Engineer: The target is a HIT family protein from Halobacteria.

Target sequence: MSDCVFCEIVADAESAHRLYEDDRTLAVLDDAPAATGHALVVPKAHHETLTDMPGDLASAVFWTVQRVAAGIEDALDPDGVSVVQSNGAAAGQEIGHAHVHVVPRHGDDDVTVSWPDDGEVDAETARRLRDAL

Starting nanobody, numbered sequentially along the chain: QVQLVESGGGLVQAGGSLRLSCAASGSISSIFSMGWYRQAPGKQREVVATSFSYFDPVYADSVKGRFTISRDNDKNTVDLQMNNLKPEDTADYYCRARLETEGRLTGLYWGQGTQVTVSS

Predicted structure:
Amino acid sequence: MSDCVFCEIVADAESAHRLYEDDRTLAVLDDAPAATGHALVVPKAHHETLTDMPGDLASAVFWTVQRVAAGIEDALDPDGVSVVQSNGAAAGQEIGHAHVHVVPRHGDDDVTVSWPDDGEVDAETARRLRDAL
Amino acid sequence: QVQLVESGGGLVQAGGSLRLSCAASGSISSIFSMGWYRQAPGKQREVVATSFSYFDPVYADSVKGRFTISRDNDKNTVDLQMNNLKPEDTADYYCRARLETEGRLTGLYWGQGTQVTVSS
Repeated sequence: MSDCVFCEIVADAESAHRLYEDDRTLAVLDDAPAATGHALVVPKAHHETLTDMPGDLASAVFWTVQRVAAGIEDALDPDGVSVVQSNGAAAGQEIGHAHVHVVPRHGDDDVTVSWPDDGEVDAETARRLRDAL
Repeated sequence: QVQLVESGGGLVQAGGSLRLSCAASGSISSIFSMGWYRQAPGKQREVVATSFSYFDPVYADSVKGRFTISRDNDKNTVDLQMNNLKPEDTADYYCRARLETEGRLTGLYWGQGTQVTVSS
């Protein structure tokens, strides 16, 4: 709890530039932004990952993400907006409180969001996933 | 269904003025933002000015000090007063509205556009 930077930001209105807040979610500017207007959206309650959250809280977070992305578009007129959420260290999660990056994009920016695309479709994997869902 | 209708475009001499108006009609929820975009031949569409319900308007750098956006929430209209027009302002001008209900976005709507031509 006291070791979580986002819990501290939620508790202290002066610790970050707040963009939007409701009873369950908070949006702030990233303090080391990848682009002007780079925002973070978090649940106020501490959950480590997207799948740890109750479904209604995950929904609330993504309503706020949509609102922040629209606000970025309308206020900053970027060429695009990236929405990135990572769960687990292998996916690049560095802080153990779920947070969604909302990043304004420009055609020649230095921001990179990519993965290799040289894999093949595996029909057995698709079947196993359908069965689990 | 929401419809946006622009008016006020036309031909004007450099240094002149025009006032564009946009009226939103149909099943109008609350307005998140409402504004003006423009597209010159061969260029990408760009923002000119955006009005928000509770914040000062945002303007493109190229029009600051010359253009003024104003909104009437009761009539669901947004106007763009364009002063000291330059040939570079020649473009199709489009009204855009983003709507919401209780903090949730409900749609993004564009008008058909109105042509502004500024001659030297």

Analyst: All structures and binding effects here are computed, and none has been tested experimentally.

Engineer: The first edit is arginine 104 to methionine in the binder's CDR3, where the arginine rests against the target's Trp63. What happens?

Analyst: It is predicted to bind worse, so the starting design remains the reference, our best so far. Methionine still touches Trp63, so the contacts don't explain the drop.

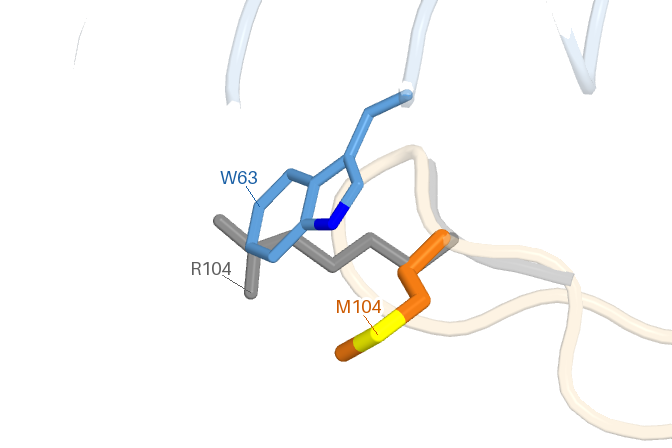
Arginine 104 to methionine beside target Trp63, with the old side chain gray, the new one orange and target residues blue. In every panel, a dashed line is a polar contact in that particular model; the text follows the consensus of the predictions, so the two can differ.

Engineer: What about leucine 108 to lysine? That CDR3 leucine has no steady contact with the target.

Analyst: This variant outperforms in silico and becomes the reference. Lys108 only grazes the target's Glu73, though their opposite charges may help. Elsewhere, binder Tyr37, Phe52 and Tyr54 gain contacts with target Asp77, Gly71 and Tyr20 respectively, while binder Val47 leaves Asp77 and Arg104 leaves Trp63. The benefit could come from that wider resettling.

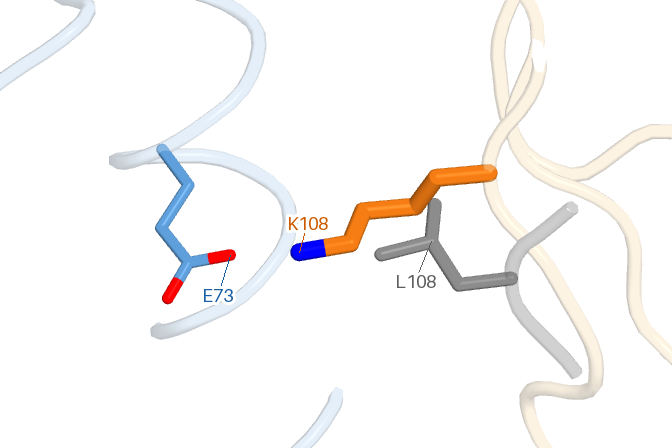
Leucine 108 to lysine, with target Glu73.

Engineer: Next is arginine 98 to methionine in CDR3. The arginine lies against target Ala70 and Asp74 and forms salt bridges with Glu73 and Asp74.

Analyst: Predicted binding is far worse, and the binder has no reliable placement. Methionine is long but uncharged, so the likely cost is leaving those neighboring acids without their positive partner.

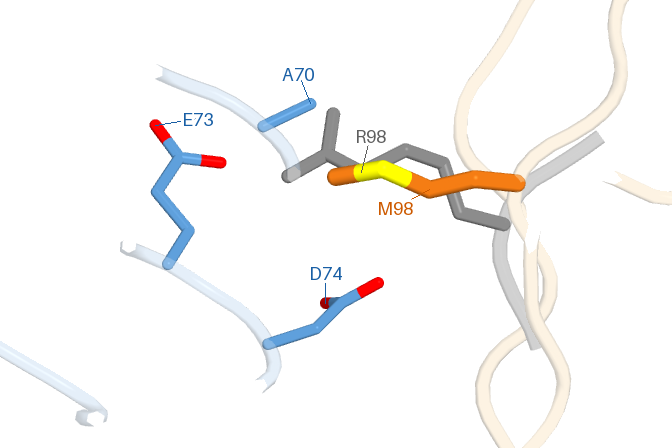
Arginine 98 to methionine, with target Ala70, Glu73 and Asp74.

Engineer: And phenylalanine 32 to leucine, in CDR1? The ring covers Arg67, Ala70 and Gly71 on the target's helix.

Analyst: It underperforms in silico by a large margin. Leucine keeps only Arg67, although binder Val47 regains target Asp77. Alanine and glycine leave a shallow patch on a helix, which a broad ring probably fills better than a shorter, branched chain.

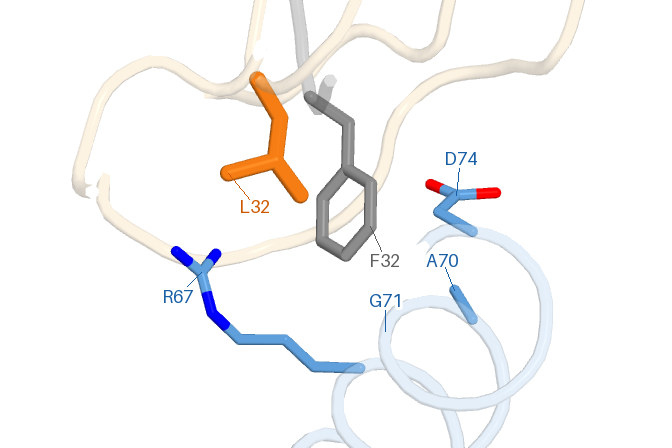
Phenylalanine 32 to leucine, with target Arg67, Ala70, Gly71 and Asp74.

Engineer: How does glutamate 102 to valine fare? This CDR3 glutamate makes no lasting target contact.

Analyst: It is predicted to bind better, so Val102 joins Lys108 in the reference. Valine makes no lasting contact either, leaving the gain unexplained. Removing a negative charge might suit this acidic target.

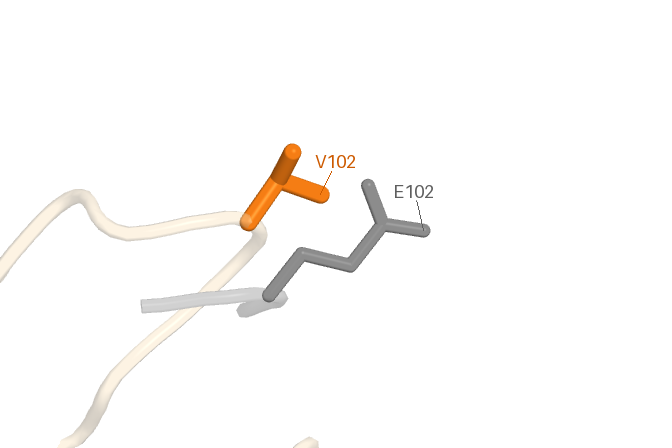
Glutamate 102 to valine, with no target residue close enough to draw.

Engineer: Now a combination: phenylalanine 52 to leucine, phenylalanine 55 to tyrosine, glutamate 100 to arginine and glycine 103 to leucine. In CDR2, Phe52 touches target Gly71, Asp74 and Ala75, and Phe55 touches Tyr20, Arg67, Val68 and Gly71. In CDR3, Glu100 pairs with target Arg67, and Gly103's backbone hydrogen-bonds to Gln66.

Analyst: The variant is predicted to bind far worse, and its position is uncertain. Arg100 would replace a salt bridge with repulsion from Arg67, and Leu52 gives up a ring, but no edit can be singled out.

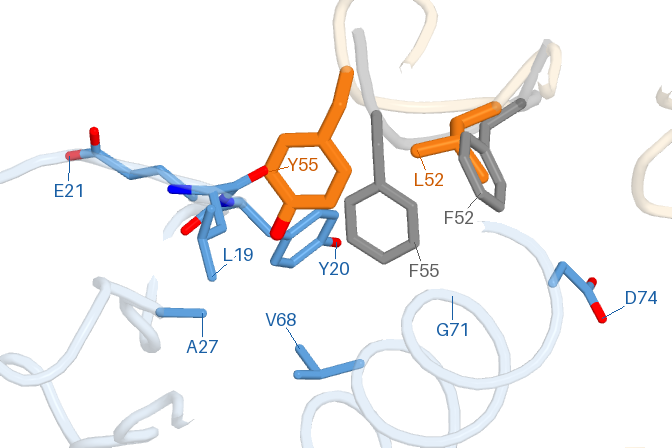
Phenylalanine 55 to tyrosine and phenylalanine 52 to leucine, overlaid on the reference pose near target Tyr20, Val68, Gly71 and Asp74.

Engineer: What of leucine 105 to isoleucine? The CDR3 leucine sits against target Gln66 and Arg67.

Analyst: It performs about the same in silico, so the reference keeps leucine. Isoleucine holds both contacts and adds Ala70, while binder Arg98 loses its packing against Ala70 and Asp74. Those shifts may cancel out.

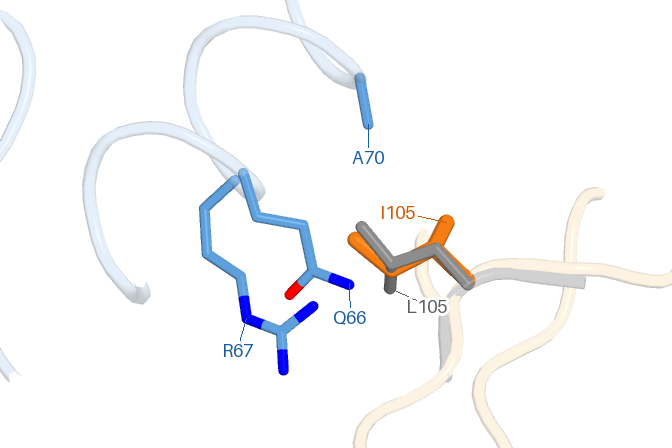
Leucine 105 to isoleucine, with target Gln66, Arg67 and Ala70.

Engineer: Take serine 33 to histidine, in CDR1. The serine nestles against target Asp74 and hydrogen-bonds to it.

Analyst: That is predicted to bind far worse, with no dependable docking. Binder Thr50, Phe52, Arg96 and Arg98 also surround Asp74, so there is probably room for a small hydroxyl but not a histidine ring.

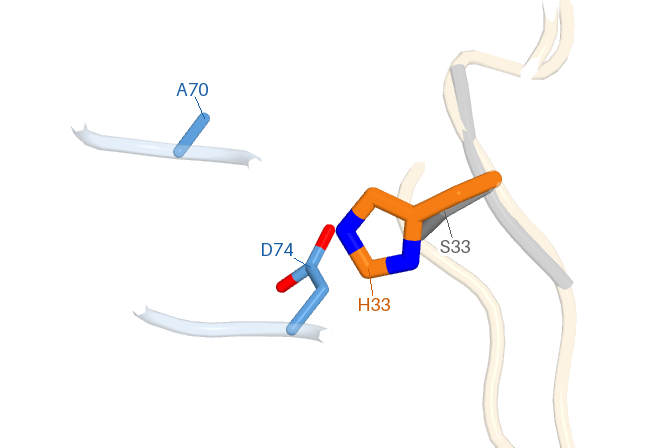
Serine 33 to histidine, overlaid on the reference pose with target Ala70 and Asp74.

Engineer: Consider threonine 50 to lysine, tyrosine 54 to leucine, arginine 96 to tyrosine and glycine 103 to tyrosine. Thr50 hydrogen-bonds to the backbone of target Asp74, and Arg96 forms a salt bridge with its side chain. Tyr54 touches target Tyr20, Trp63 and Arg67, and Gly103 bonds to Gln66.

Analyst: Together they underperform badly in silico, and no clear binding arrangement emerges. Losing Arg96's charge or Tyr54's broad surface could be responsible, as could crowding at 50 or 103.

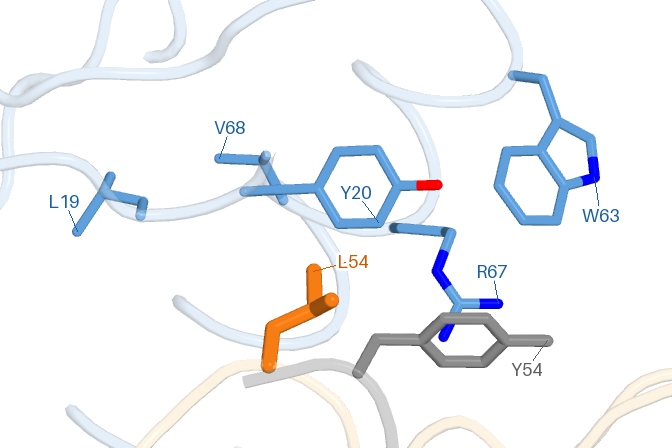
Tyrosine 54 to leucine, with target Leu19, Tyr20, Trp63, Arg67 and Val68.

Engineer: Then there is threonine 50 to glycine, phenylalanine 52 to alanine, tyrosine 54 to lysine and arginine 98 to histidine. Thr50, Phe52 and Arg98 all meet target Asp74, while Tyr54 reaches Tyr20, Trp63 and Arg67.

Analyst: This set is predicted to bind far worse and has no trustworthy placement. Glycine and alanine remove packing surface, and lysine puts positive charge near Arg67. Histidine, short and mostly neutral, probably cannot replace Arg98's salt bridges. Their separate costs are unknown.

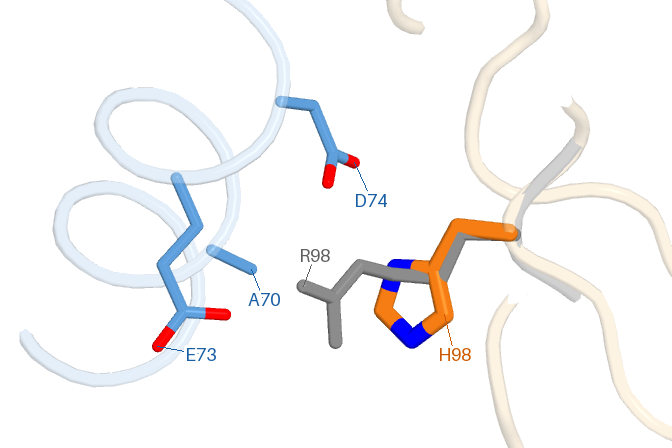
Arginine 98 to histidine, overlaid on the reference pose with target Ala70, Glu73 and Asp74.

Engineer: How about tyrosine 54 to valine, phenylalanine 55 to isoleucine, valine 58 to leucine and glycine 103 to tyrosine? Both rings contact target Tyr20 and Arg67, Val58 touches Ala75, and Gly103 bonds to Gln66.

Analyst: The variant falls far below the reference in silico, with its docking unresolved. Smaller branched chains may not span the target's strand and helix as the rings do, though added bulk at 58 or 103 could also matter.

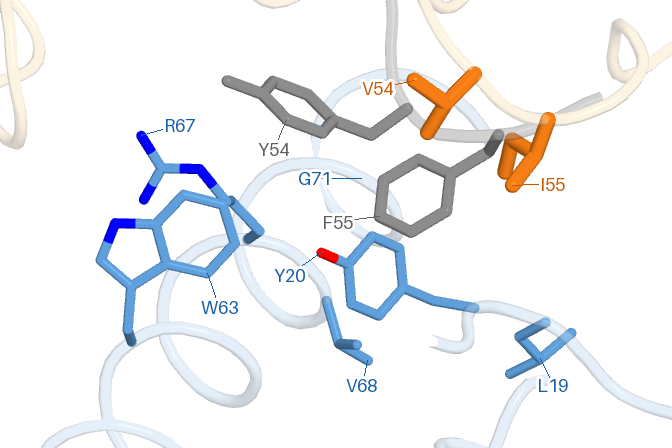
Phenylalanine 55 to isoleucine and tyrosine 54 to valine, overlaid on the reference pose near target Tyr20, Trp63, Arg67 and Val68.

Engineer: Suppose we combine phenylalanine 32 to tyrosine, phenylalanine 52 to methionine, leucine 105 to histidine and lysine 108 to tyrosine. The phenylalanines flank target Gly71, Leu105 touches Gln66 and Arg67, and Lys108 brushes Glu73.

Analyst: Binding is predicted to be far worse, and the complex is poorly defined. The edits add polar groups at packing positions, remove a ring and drop the charge near Glu73. Any of these might contribute.

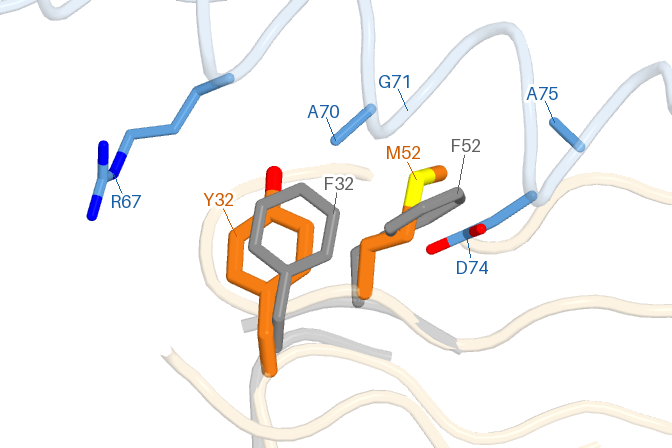
Phenylalanine 32 to tyrosine and phenylalanine 52 to methionine, overlaid on the reference pose near target Arg67, Gly71, Asp74 and Ala75.

Engineer: And tyrosine 54 to glutamate, glutamate 100 to phenylalanine, glycine 103 to tryptophan and leucine 105 to phenylalanine? Tyr54, Glu100 and Leu105 all engage target Arg67, and Gly103 bonds to Gln66.

Analyst: It heavily underperforms in silico, without a settled position. Glu100's salt bridge is no longer possible, and the new rings may crowd CDR3 against the helix, but the edits cannot be separated.

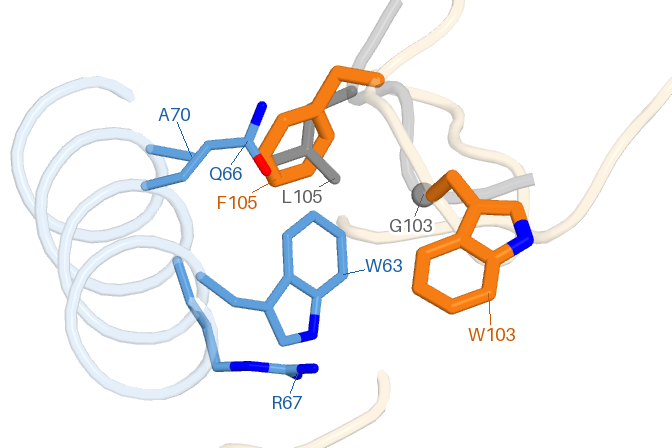
Leucine 105 to phenylalanine and glycine 103 to tryptophan, with target Trp63, Gln66, Arg67 and Ala70.

Engineer: Next come threonine 50 to valine, valine 58 to alanine, leucine 105 to isoleucine and glycine 107 to aspartate. Thr50 bonds to the backbone of target Asp74, Val58 touches Ala75, Leu105 meets Gln66 and Arg67, and Gly107 has no steady contact.

Analyst: This variant is predicted to bind better, and all its edits enter the reference. Val50 still touches Asp74 but loses the hydrogen bond, while binder framework Tyr37 leaves Asp77 and bonds to Asp74's backbone, perhaps compensating. Ala58 keeps Ala75, Ile105 adds Ala70, and Asp107 makes no steady contact. Binder Ser33 and Arg98 lose some packing. Ile105 alone was neutral, so the gain probably involves the other edits.

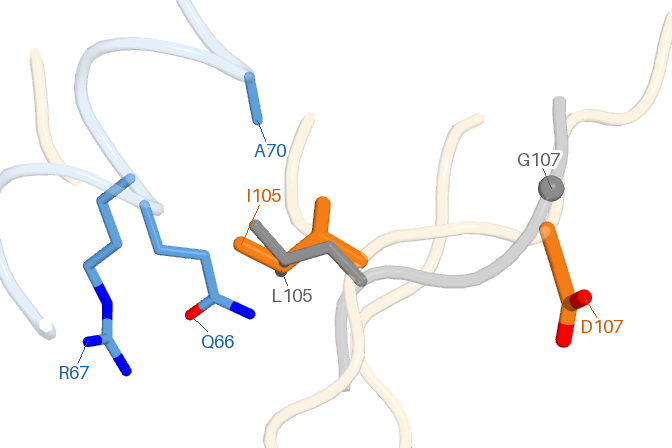
Leucine 105 to isoleucine and glycine 107 to aspartate, with target Gln66, Arg67 and Ala70.

Engineer: What follows from valine 50 to isoleucine, phenylalanine 52 to arginine, tyrosine 54 to glycine and arginine 98 to lysine? Val50 and Phe52 touch target Asp74, and Tyr54 touches Tyr20 and Arg67. Arg98 pairs with Glu73 and Asp74 and hydrogen-bonds to Ala70's backbone.

Analyst: They are predicted to bind far worse, with no convincing placement. Both rings are gone, and lysine, though positive, offers fewer hydrogen bonds than arginine. Which matters most is unclear.

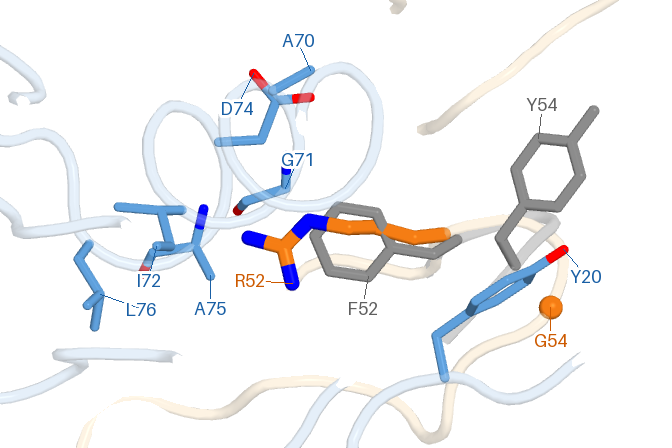
Phenylalanine 52 to arginine and tyrosine 54 to glycine, overlaid on the reference pose near target Tyr20, Gly71, Asp74 and Ala75.

Engineer: And phenylalanine 32 to glutamate? The ring still covers target Arg67, Ala70 and Gly71.

Analyst: It underperforms greatly in silico. Glutamate forms a salt bridge with Arg67 but loses Ala70 and Gly71. Binder Phe55 trades Gly71 for Leu19, and Arg98 regains packing against Ala70 and Asp74. As with leucine, uncovering the shallow patch seems costly, even with a new charge pair.

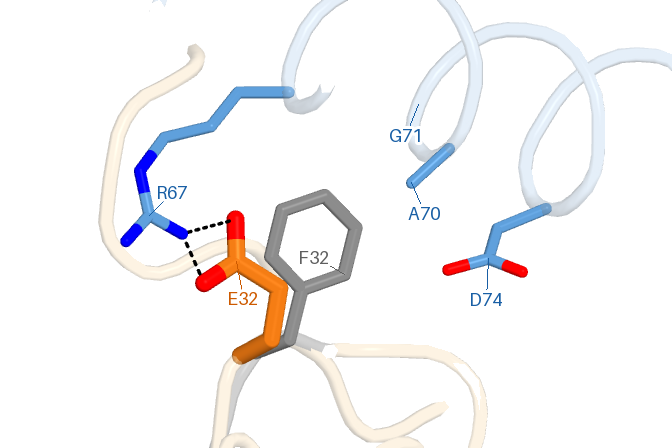
Phenylalanine 32 to glutamate, with target Arg67, Ala70, Gly71 and Asp74.

Engineer: Which design is best overall?

Analyst: The reference carrying Val50, Ala58, Val102, Ile105, Asp107 and Lys108. It is predicted to bind far better than the start, with a confidently modeled interface.

Final sequence: QVQLVESGGGLVQAGGSLRLSCAASGSISSIFSMGWYRQAPGKQREVVAVSFSYFDPAYADSVKGRFTISRDNDKNTVDLQMNNLKPEDTADYYCRARLETVGRITDKYWGQGTQVTVSS

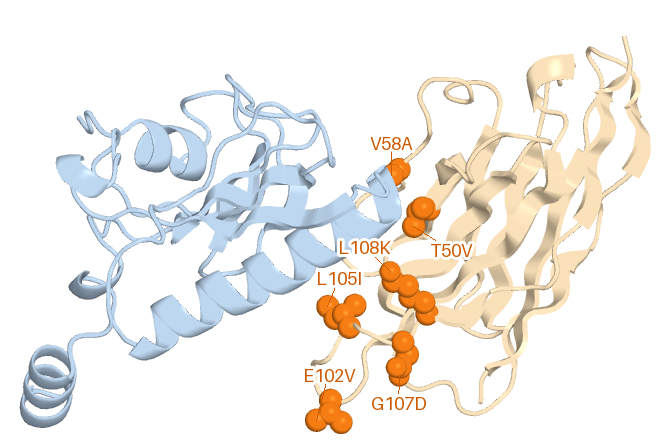
The final complex, with the target pale blue, the binder pale orange and side chains changed from the start as orange spheres.

Engineer: What does this target want from a binder?

Analyst: The predictions favor aromatic cover and matched charges along the target helix from Gln66 to Ala75. Single edits most clearly support binder Phe32 over Ala70 and Gly71, a small Ser33 bonding to Asp74, and Arg98 bridging Glu73 and Asp74.

The modeled interface also uses binder Arg96 and Tyr37 at Asp74, Glu100 opposite Arg67, Gly103 beside Gln66, and rings at 52, 54 and 55 across the helix and Tyr20. Support for these is weaker, since they were changed only in groups or not at all. Modest side chains suit 50 and 58, and either leucine or isoleucine suits 105. Predicted gains also come from the periphery, with Val102 and Lys108.

The predictions argue against replacing the ring at 32, enlarging 33, neutralizing 98 or changing several central contact residues to very different chemistry at once.